# Recognizing a PilZ domain-containing protein with a helical minibinder

The site on this bacterial PilZ domain-containing protein posed a problem of mixed chemistry. Nonpolar side chains lay across its strands and loops, interspersed with lysines and arginines. A binder had to cover the oily groups while leaving their charged neighbors access to water or to a polar partner.

Target sequence: MVSKVLVNPLGWAVIICPDCGVKTITKPEKELQNKVLDRVCTCGAKYQLLFDTRSAHRKRCSLPGILLAEKDIPVVIKNISEIGASFSFEDHVNGLEIGSFYKLKMKINQDWIEGVTKITRVHKNVVGVTFSEIDTDHKKIIGSYSPPS

Starting binder, 74 residues: QEINFEGLSRELRRELKRMERLYFRLKREGRLSRRERRFIRKFEDFMIYMAFDEYDNARESFRELMRMLRELMQ

This is the structural model for those sequences.
Amino acid sequence: MVSKVLVNPLGWAVIICPDCGVKTITKPEKELQNKVLDRVCTCGAKYQLLFDTRSAHRKRCSLPGILLAEKDIPVVIKNISEIGASFSFEDHVNGLEIGSFYKLKMKINQDWIEGVTKITRVHKNVVGVTFSEIDTDHKKIIGSYSPPS
Amino acid sequence: QEINFEGLSRELRRELKRMERLYFRLKREGRLSRRERRFIRKFEDFMIYMAFDEYDNARESFRELMRMLRELMQ
Repeated sequence: MVSKVLVNPLGWAVIICPDCGVKTITKPEKELQNKVLDRVCTCGAKYQLLFDTRSAHRKRCSLPGILLAEKDIPVVIKNISEIGASFSFEDHVNGLEIGSFYKLKMKINQDWIEGVTKITRVHKNVVGVTFSEIDTDHKKIIGSYSPPS
Repeated sequence: QEINFEGLSRELRRELKRMERLYFRLKREGRLSRRERRFIRKFEDFMIYMAFDEYDNARESFRELMRMLRELMQ
């Protein structure tokens, strides 16, 4: 399993263990970028990293959304792409674990679209996900979406 | 005004480097004041939000860090 880790414009990356969710902040050397590296977490997990400096940037936005957990929880979609999204709650939400799956509904213009998402990142009231299941028609809606500047 | 992390001004870049240097210095020290611990936590928030492409929270964190940095320099 290879975890892709974005190197932000400031040269920093945050490594998130896929098993325990622990965060490690680093400034990767240029020689390590775009190479698959082995890593062992203090929790014992073994996984591979790829530091990615190419833009995997999602479209920044402020869209209404609903996370379908035990109950429906309103969220604000903060960025979105055809492969994932980040969203925030008004308050901290307990019980969201890395690797858990939830359906996410998102309103883009006049359309409600949805996908099954896997939690990949959690920090306070902000959650990052990847789409594990999303219809091609809904991907097209995301792809054609132009957020306001 | 919105902080532009993709096109940093010379002043902003200087302040970020000061924050970076302070962060790593404080992480090495074993005895930290309450203000210094708060700075560490907020700088980590900032870096995490940047990694999430969550620029609204990153900007809020950065503004708070600017205030904290000025307080620590008093």

All structures and binding changes described here were predicted by computation, and none was confirmed by measurement.

At the start, the binder's first helix lay against target Leu10 and Trp12, while its second ran past target Ile25 and Val14 toward His123. Each mutant was made from, and compared with, the best binder so far, called the working design.

## 1. A51T

Introducing A51T gave much tighter predicted binding. Like the alanine before it, Thr51 in the second helix rested on target Val14. Elsewhere, binder Glu6 and Met50 reached target Pro9, and binder Met47 reached target Leu10. The larger, branched side chain may have seated the helix better against that loop. This mutant became the working design.

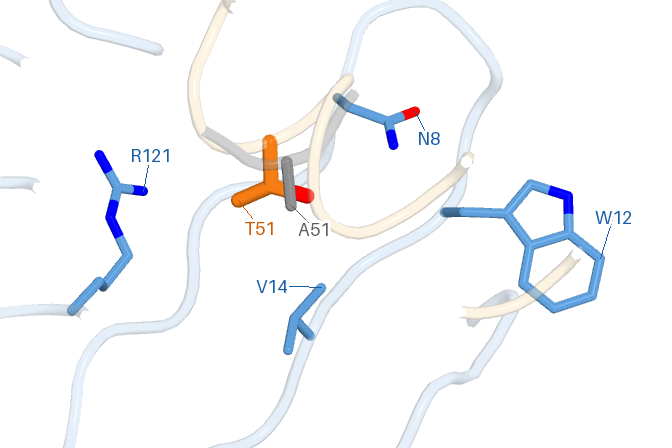
A51T near target Asn8, Trp12, Val14 and Arg121, with the old side chain gray, the new one orange and target residues blue. Each close-up shows one of several predicted models, with close polar atoms joined by dashes; the text follows the consensus of the predictions, so the two can differ.

## 2. F52K and Y55R

With F52K and Y55R, the binder's predicted affinity held steady. Phe52 had lain against the target from Arg121 to His123 and from Val126 to Gly128, whereas lysine only grazed Thr130. In the third helix, Tyr55 gave up target Arg60, and its replacement scarcely reached Pro9. The binder shifted, and the contacts did not explain why these losses cost so little. Neither substitution was kept.

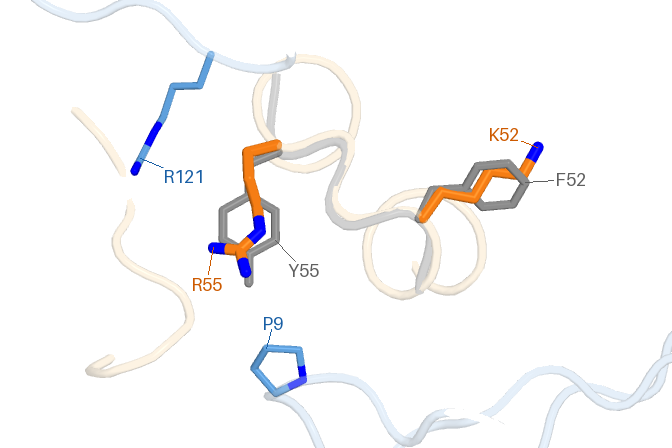
F52K and Y55R with target Pro9 and Arg121, the old binder overlaid on the new pose.

## 3. M47I and M50V

The mutant carrying M47I and M50V showed a gain in computed affinity. Both positions lay in the second helix. Ile47 retained target Trp12 and Ile25 but released Leu10, while Val50 retained target Asn8 and Leu10 but released Pro9. Binder Phe5 also settled onto target Leu10. Branched side chains have less freedom to lose on binding than methionine, which may have favored the pair. Both entered the working design.

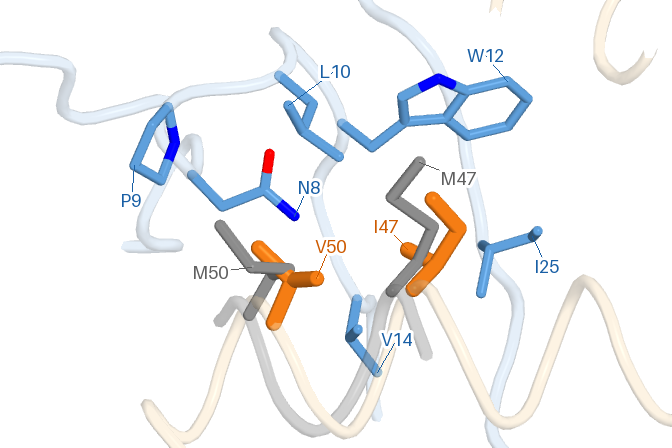
M47I and M50V among target Asn8, Pro9, Leu10, Trp12, Val14 and Ile25.

## 4. L16F, R35K, E44F and E54Q

The predicted affinity of the L16F, R35K, E44F and E54Q mutant rose above that of the working design. In the first helix, Phe16 spanned target Leu10 and Trp12, where leucine had reached only Leu10. In the second, Phe44 extended the glutamate's contact with target Ile25 to Lys23 and Thr24. Gln54, in a loop, traded target Lys78 for a hydrogen bond to the His123 backbone. Binder position 35 made no lasting contact in either form.

Broader nonpolar coverage plausibly outweighed the loss of a salt bridge between binder Asp45 and target Lys124, though no substitution could be credited alone. All four were carried forward.

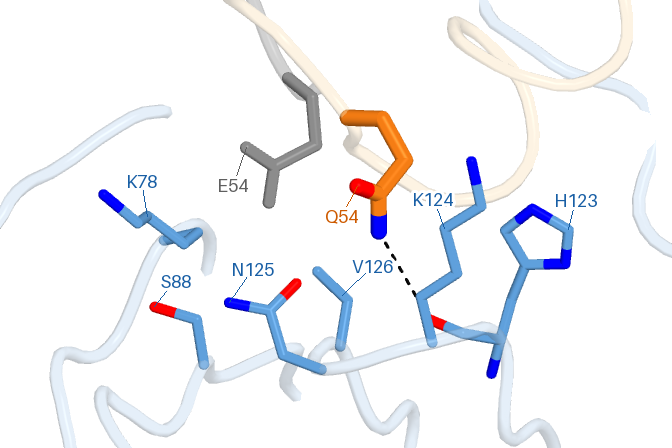
E54Q beside target Lys78, His123, Lys124, Asn125 and Val126.

## 5. F5H, Y23D, I48L and F52L

Introducing F5H, Y23D, I48L and F52L gave far looser predicted binding. The complex could not be placed reliably, so the new contacts were unknown. Binder Tyr23 had covered target Trp12 and Ile25, Ile48 and Phe52 had shared target Val14 and His123, and Phe5 had been marginal. Putting a charged aspartate against nonpolar surface was one possible cause. The mutant was discarded.

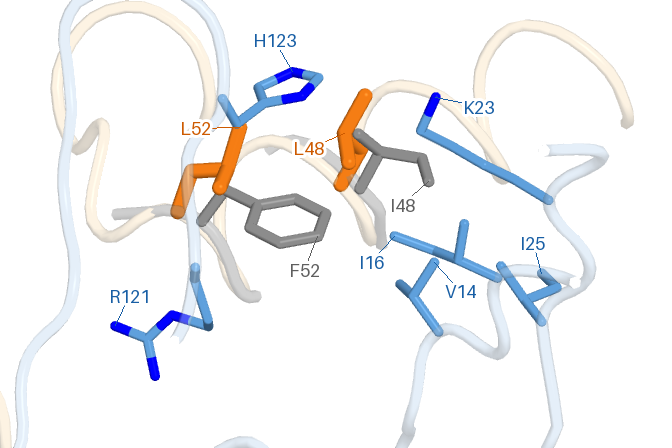
F52L and I48L overlaid on the earlier pose, near target Val14, Ile16, Lys23, Ile25, Arg121 and His123.

## 6. F24M

Under F24M, the modelled affinity held steady. Methionine took over the phenylalanine's contact with target Trp12, suggesting that this first-helix position did not require a ring. The working design kept Phe24.

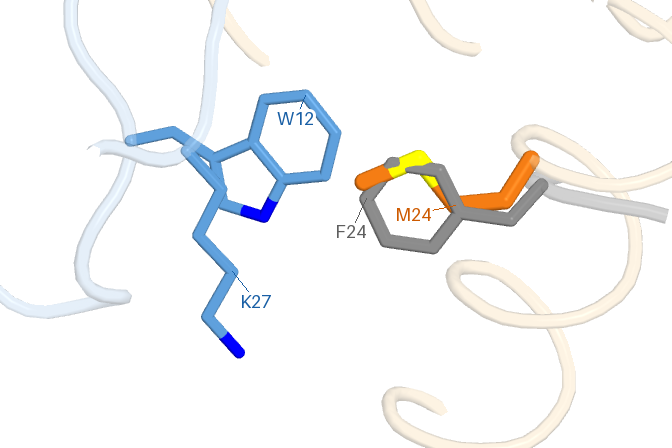
F24M beside target Trp12 and Lys27.

## 7. F43L and Q54S

The F43L and Q54S mutant showed a loss in computed affinity. Phe43, in the second helix, had bridged target Trp12 and Ile25, and Gln54 had engaged target His123 and Val126. Neither smaller replacement held a lasting contact, presumably for lack of reach. Both were rejected.

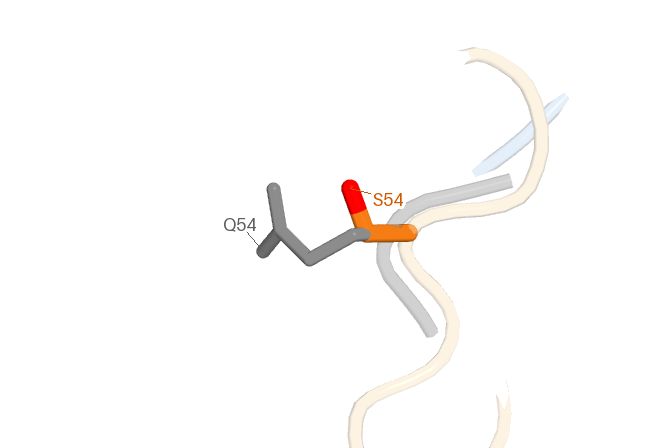
Q54S, with the old binder overlaid on the new pose and no target residue close enough to draw.

## 8. I48W and Y55N

The predicted affinity of the I48W and Y55N mutant stayed level with the working design. Trp48 kept the isoleucine's contacts with target Val14, Lys23 and His123 and added Ile16. Asn55 lost the tyrosine's packing on target Lys78 and its hydrogen bond to Asn79. Gain and loss may have cancelled, or both may have been minor. Neither substitution was adopted.

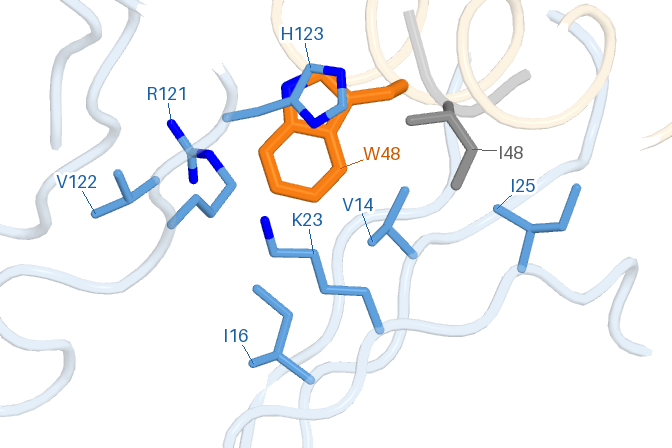
I48W among target Val14, Ile16, Lys23, Ile25, Arg121 and His123.

## 9. Y23W

Introducing Y23W left predicted binding steady. Either aromatic side chain covered target Trp12 and Ile25 from the first helix, and the larger ring found no additional partner. Binder Tyr23 remained.

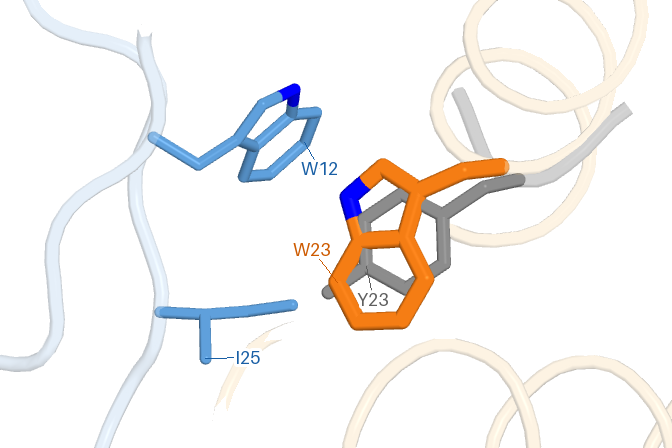
Y23W against target Trp12 and Ile25.

## 10. D53E

When the binder was modified by D53E, its expected affinity held steady. From its loop, Asp53 had hydrogen-bonded to target Asn79 and Ser86 and formed a salt bridge with Arg121. The longer glutamate instead lay against target Ile83 and Thr130 in a shifted pose. The original polar bonds may have done little more than repay the cost of displacing water. Asp53 was retained.

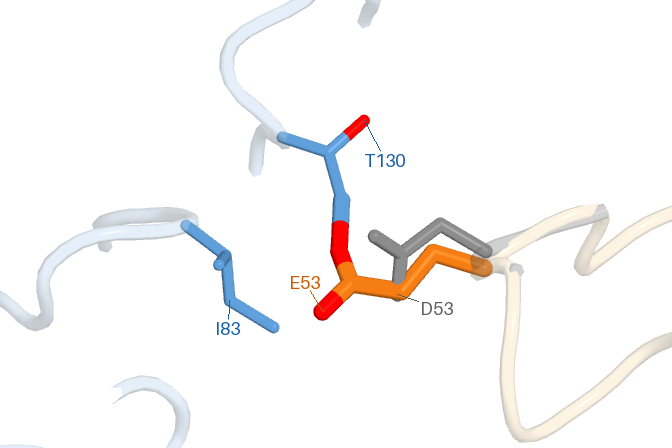
D53E near target Ile83 and Thr130, the old binder overlaid on the new pose.

## 11. F43Y

The F43Y mutant showed essentially no change in computed affinity. Tyrosine preserved the ring's packing on target Trp12 and Ile25 and added a hydrogen bond to Trp12, while binder Phe16 lost touch with that tryptophan. The hydroxyl brought no evident net benefit and was not kept.

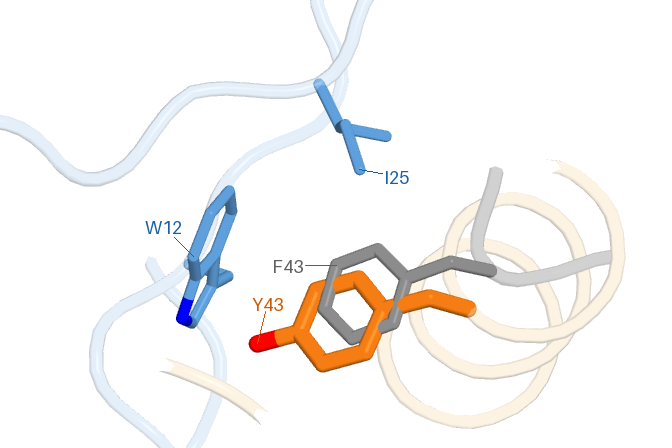
F43Y against target Trp12 and Ile25.

## 12. E2Q

The E2Q mutant's predicted affinity stayed level with the working design. Removing the charge near the binder's amino terminus broke a salt bridge to target Arg60. Ion pairs on flexible segments often contribute little, as this one apparently did. Glu2 stayed.

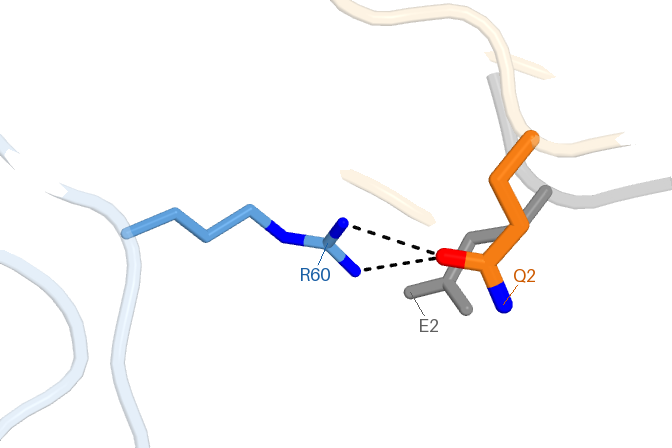
E2Q near target Arg60.

## 13. E6Q, E20D, F43Y and F52E

Introducing E6Q, E20D, F43Y and F52E gave looser predicted binding. In a shifted pose, binder residue 6 moved from target Pro9 to Arg58, and Tyr43 touched target Trp12 but not Ile25. Asp20 preserved the glutamate's hydrogen bond to target Trp12 and salt bridge to Lys27. Glu52 paired with target Lys23, abandoning the ring's contacts with Val14, Arg121 and His123.

F43Y alone had been tolerated, as had lysine at binder position 52 in an earlier pair, so the loss could not simply be blamed on the new hydroxyl or the missing ring. The mutant was set aside.

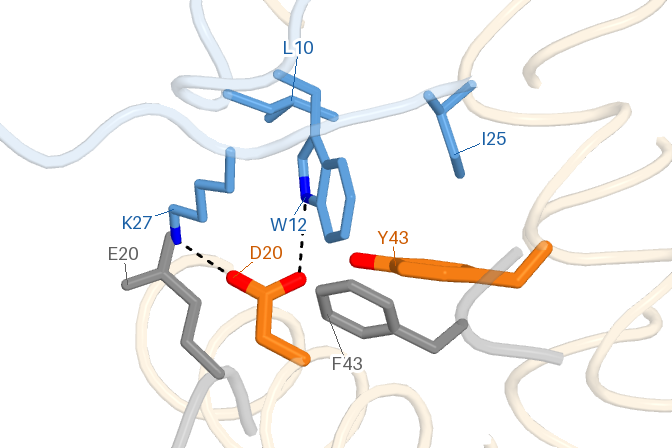
E20D and F43Y near target Leu10, Trp12, Ile25 and Lys27.

## 14. F5Y, E20L, F43L and I48V

With F5Y, E20L, F43L and I48V, the modelled affinity fell sharply. Leu20, in the first helix, still touched target Trp12 but could form neither of the glutamate's polar bonds. Leu43 kept only target Ile25, Val48 merely brushed target Val14, and Tyr5 found no stable partner. The pose shifted, and binder Tyr23 also left target Trp12. A weakened enclosure around that tryptophan was a plausible cause, and none of the four was kept.

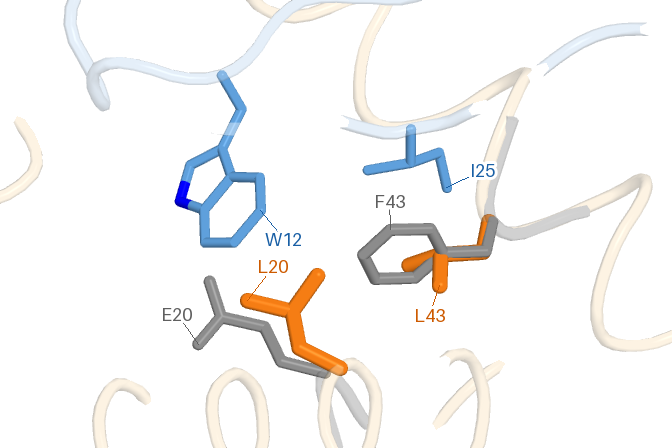
E20L and F43L near target Trp12 and Ile25, the old binder overlaid on the new pose.

## 15. E6Y, F16V, I47S and D53R

The mutant combining E6Y, F16V, I47S and D53R showed a large loss in computed affinity. Tyr6 stayed on target Pro9, but Val16 lost target Leu10 and Trp12, and Ser47 retained only target Ile25. Arg53 forfeited the aspartate's polar bonds and skimmed target Ile83 and Thr130. Since D53E had shed those bonds without penalty, reduced nonpolar packing or the reversed charge seemed likelier explanations. The working design was unchanged.

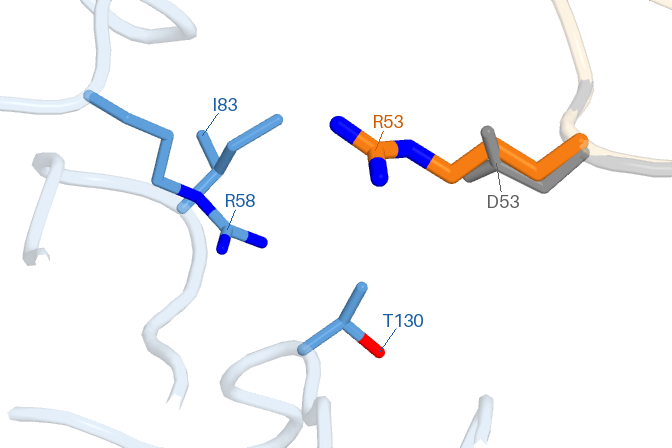
D53R near target Arg58, Ile83 and Thr130, the old binder overlaid on the new pose.

## 16. I48T

The I48T mutant's predicted affinity stayed level with the working design. Threonine only lightly touched target Val14 and Ile25, giving up the isoleucine's contacts with Lys23 and His123. Together with the earlier tryptophan, this suggested a position that accepted a wide range of sizes. Ile48 was retained.

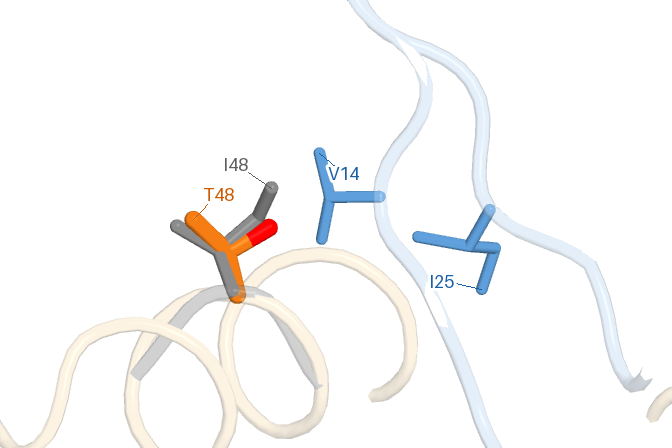
I48T near target Val14 and Ile25, the old binder overlaid on the new pose.

## 17. Q54R

Introducing Q54R left predicted binding steady. Arginine made no lasting contact, so the glutamine's hydrogen bond to target His123 and its packing on Val126 appeared dispensable. This pointed toward F43L as the costlier substitution in the seventh mutant, without proving it. Gln54 remained.

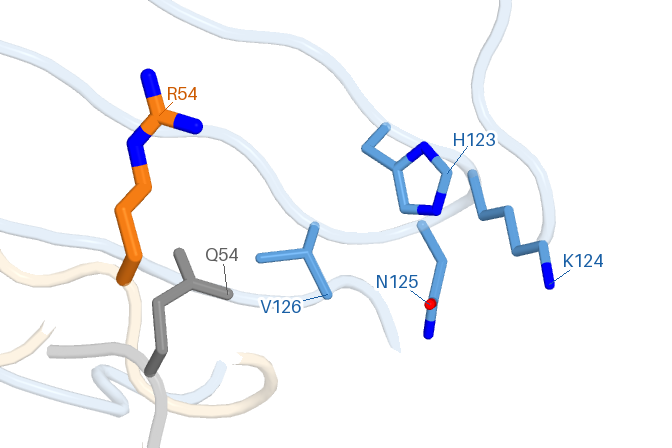
Q54R near target His123, Lys124, Asn125 and Val126.

## 18. E6R, F16I, F44W and F46W

When the binder was modified by E6R, F16I, F44W and F46W, its expected affinity fell. The tryptophans kept their predecessors' partners, target Lys23, Thr24 and Ile25 for Trp44 and target Leu10 for Trp46. Ile16, however, lost target Trp12 and scarcely reached Leu10, while Arg6 brought a like charge close to target Arg58. The pose shifted, and either thinner packing or repulsion could have contributed. The mutant was rejected.

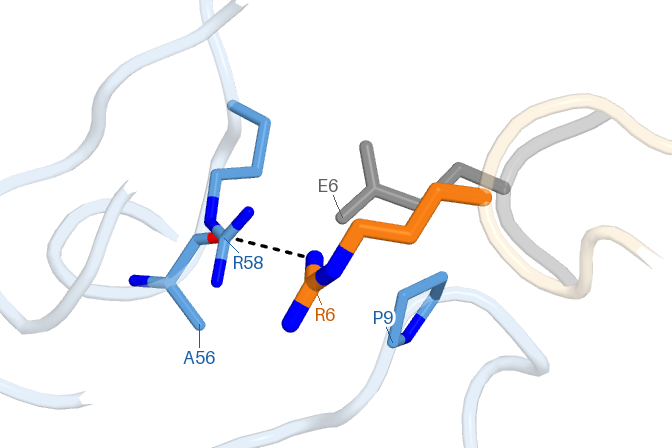
E6R near target Pro9, Ala56 and Arg58, the old binder overlaid on the new pose.

## 19. F16D

The F16D mutant showed a large loss in computed affinity. Aspartate lost the ring's contacts with target Leu10 and Trp12, and the binder shifted, with its Phe52 leaving target Arg121. A short, charged side chain was evidently ill-suited to this nonpolar patch, consistent with the losses in mutants carrying valine or isoleucine here. Phe16 was kept.

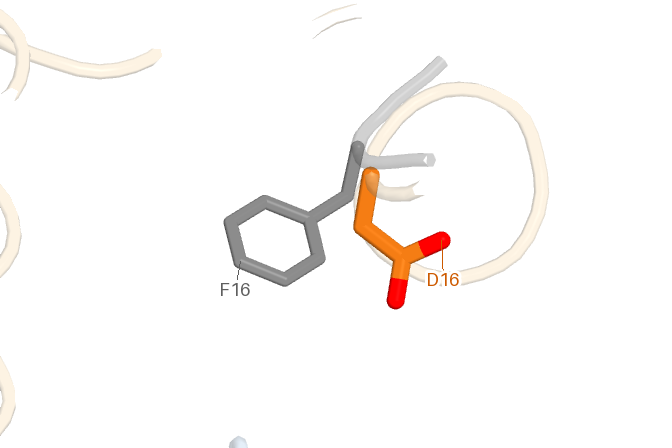
F16D, with the old binder overlaid on the new pose and no target residue close enough to draw.

## What the site required

The best design was the fourth mutant, which had accumulated L16F, R35K, E44F, M47I, M50V, A51T and E54Q. Its interface was modelled with confidence, and it was predicted to bind far better than the starting binder.

Final sequence: QEINFEGLSRELRREFKRMERLYFRLKREGRLSRKERRFIRKFFDFIIYVTFDQYDNARESFRELMRMLRELMQ

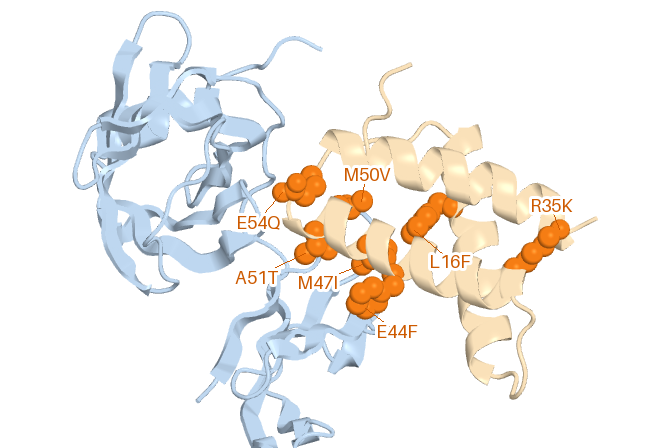
The final complex, with the target pale blue, the binder pale orange and side chains that differ from the start as orange spheres.

The predictions favored close nonpolar coverage of target Leu10, Trp12, Val14 and Ile25. The clearest preferences were a large hydrophobic side chain at binder position 16 and threonine over alanine at 51, which in the final model also hydrogen-bonded to target Asn8. Grouped substitutions supported branched residues at binder positions 47 and 50, aromatic rings at 43 and 44, and an acid at 20 to engage target Trp12 and Lys27. Tryptophan served as well as tyrosine at binder position 23, as did methionine for phenylalanine at 24.

Binder positions 2, 48, 53 and 54 each tolerated a single substitution that removed contacts. The predictions argued most directly against an acid at binder position 16 and, on the weaker evidence of combined substitutions, against shrinking the side chains around target Trp12 or placing a positive charge beside target Arg58.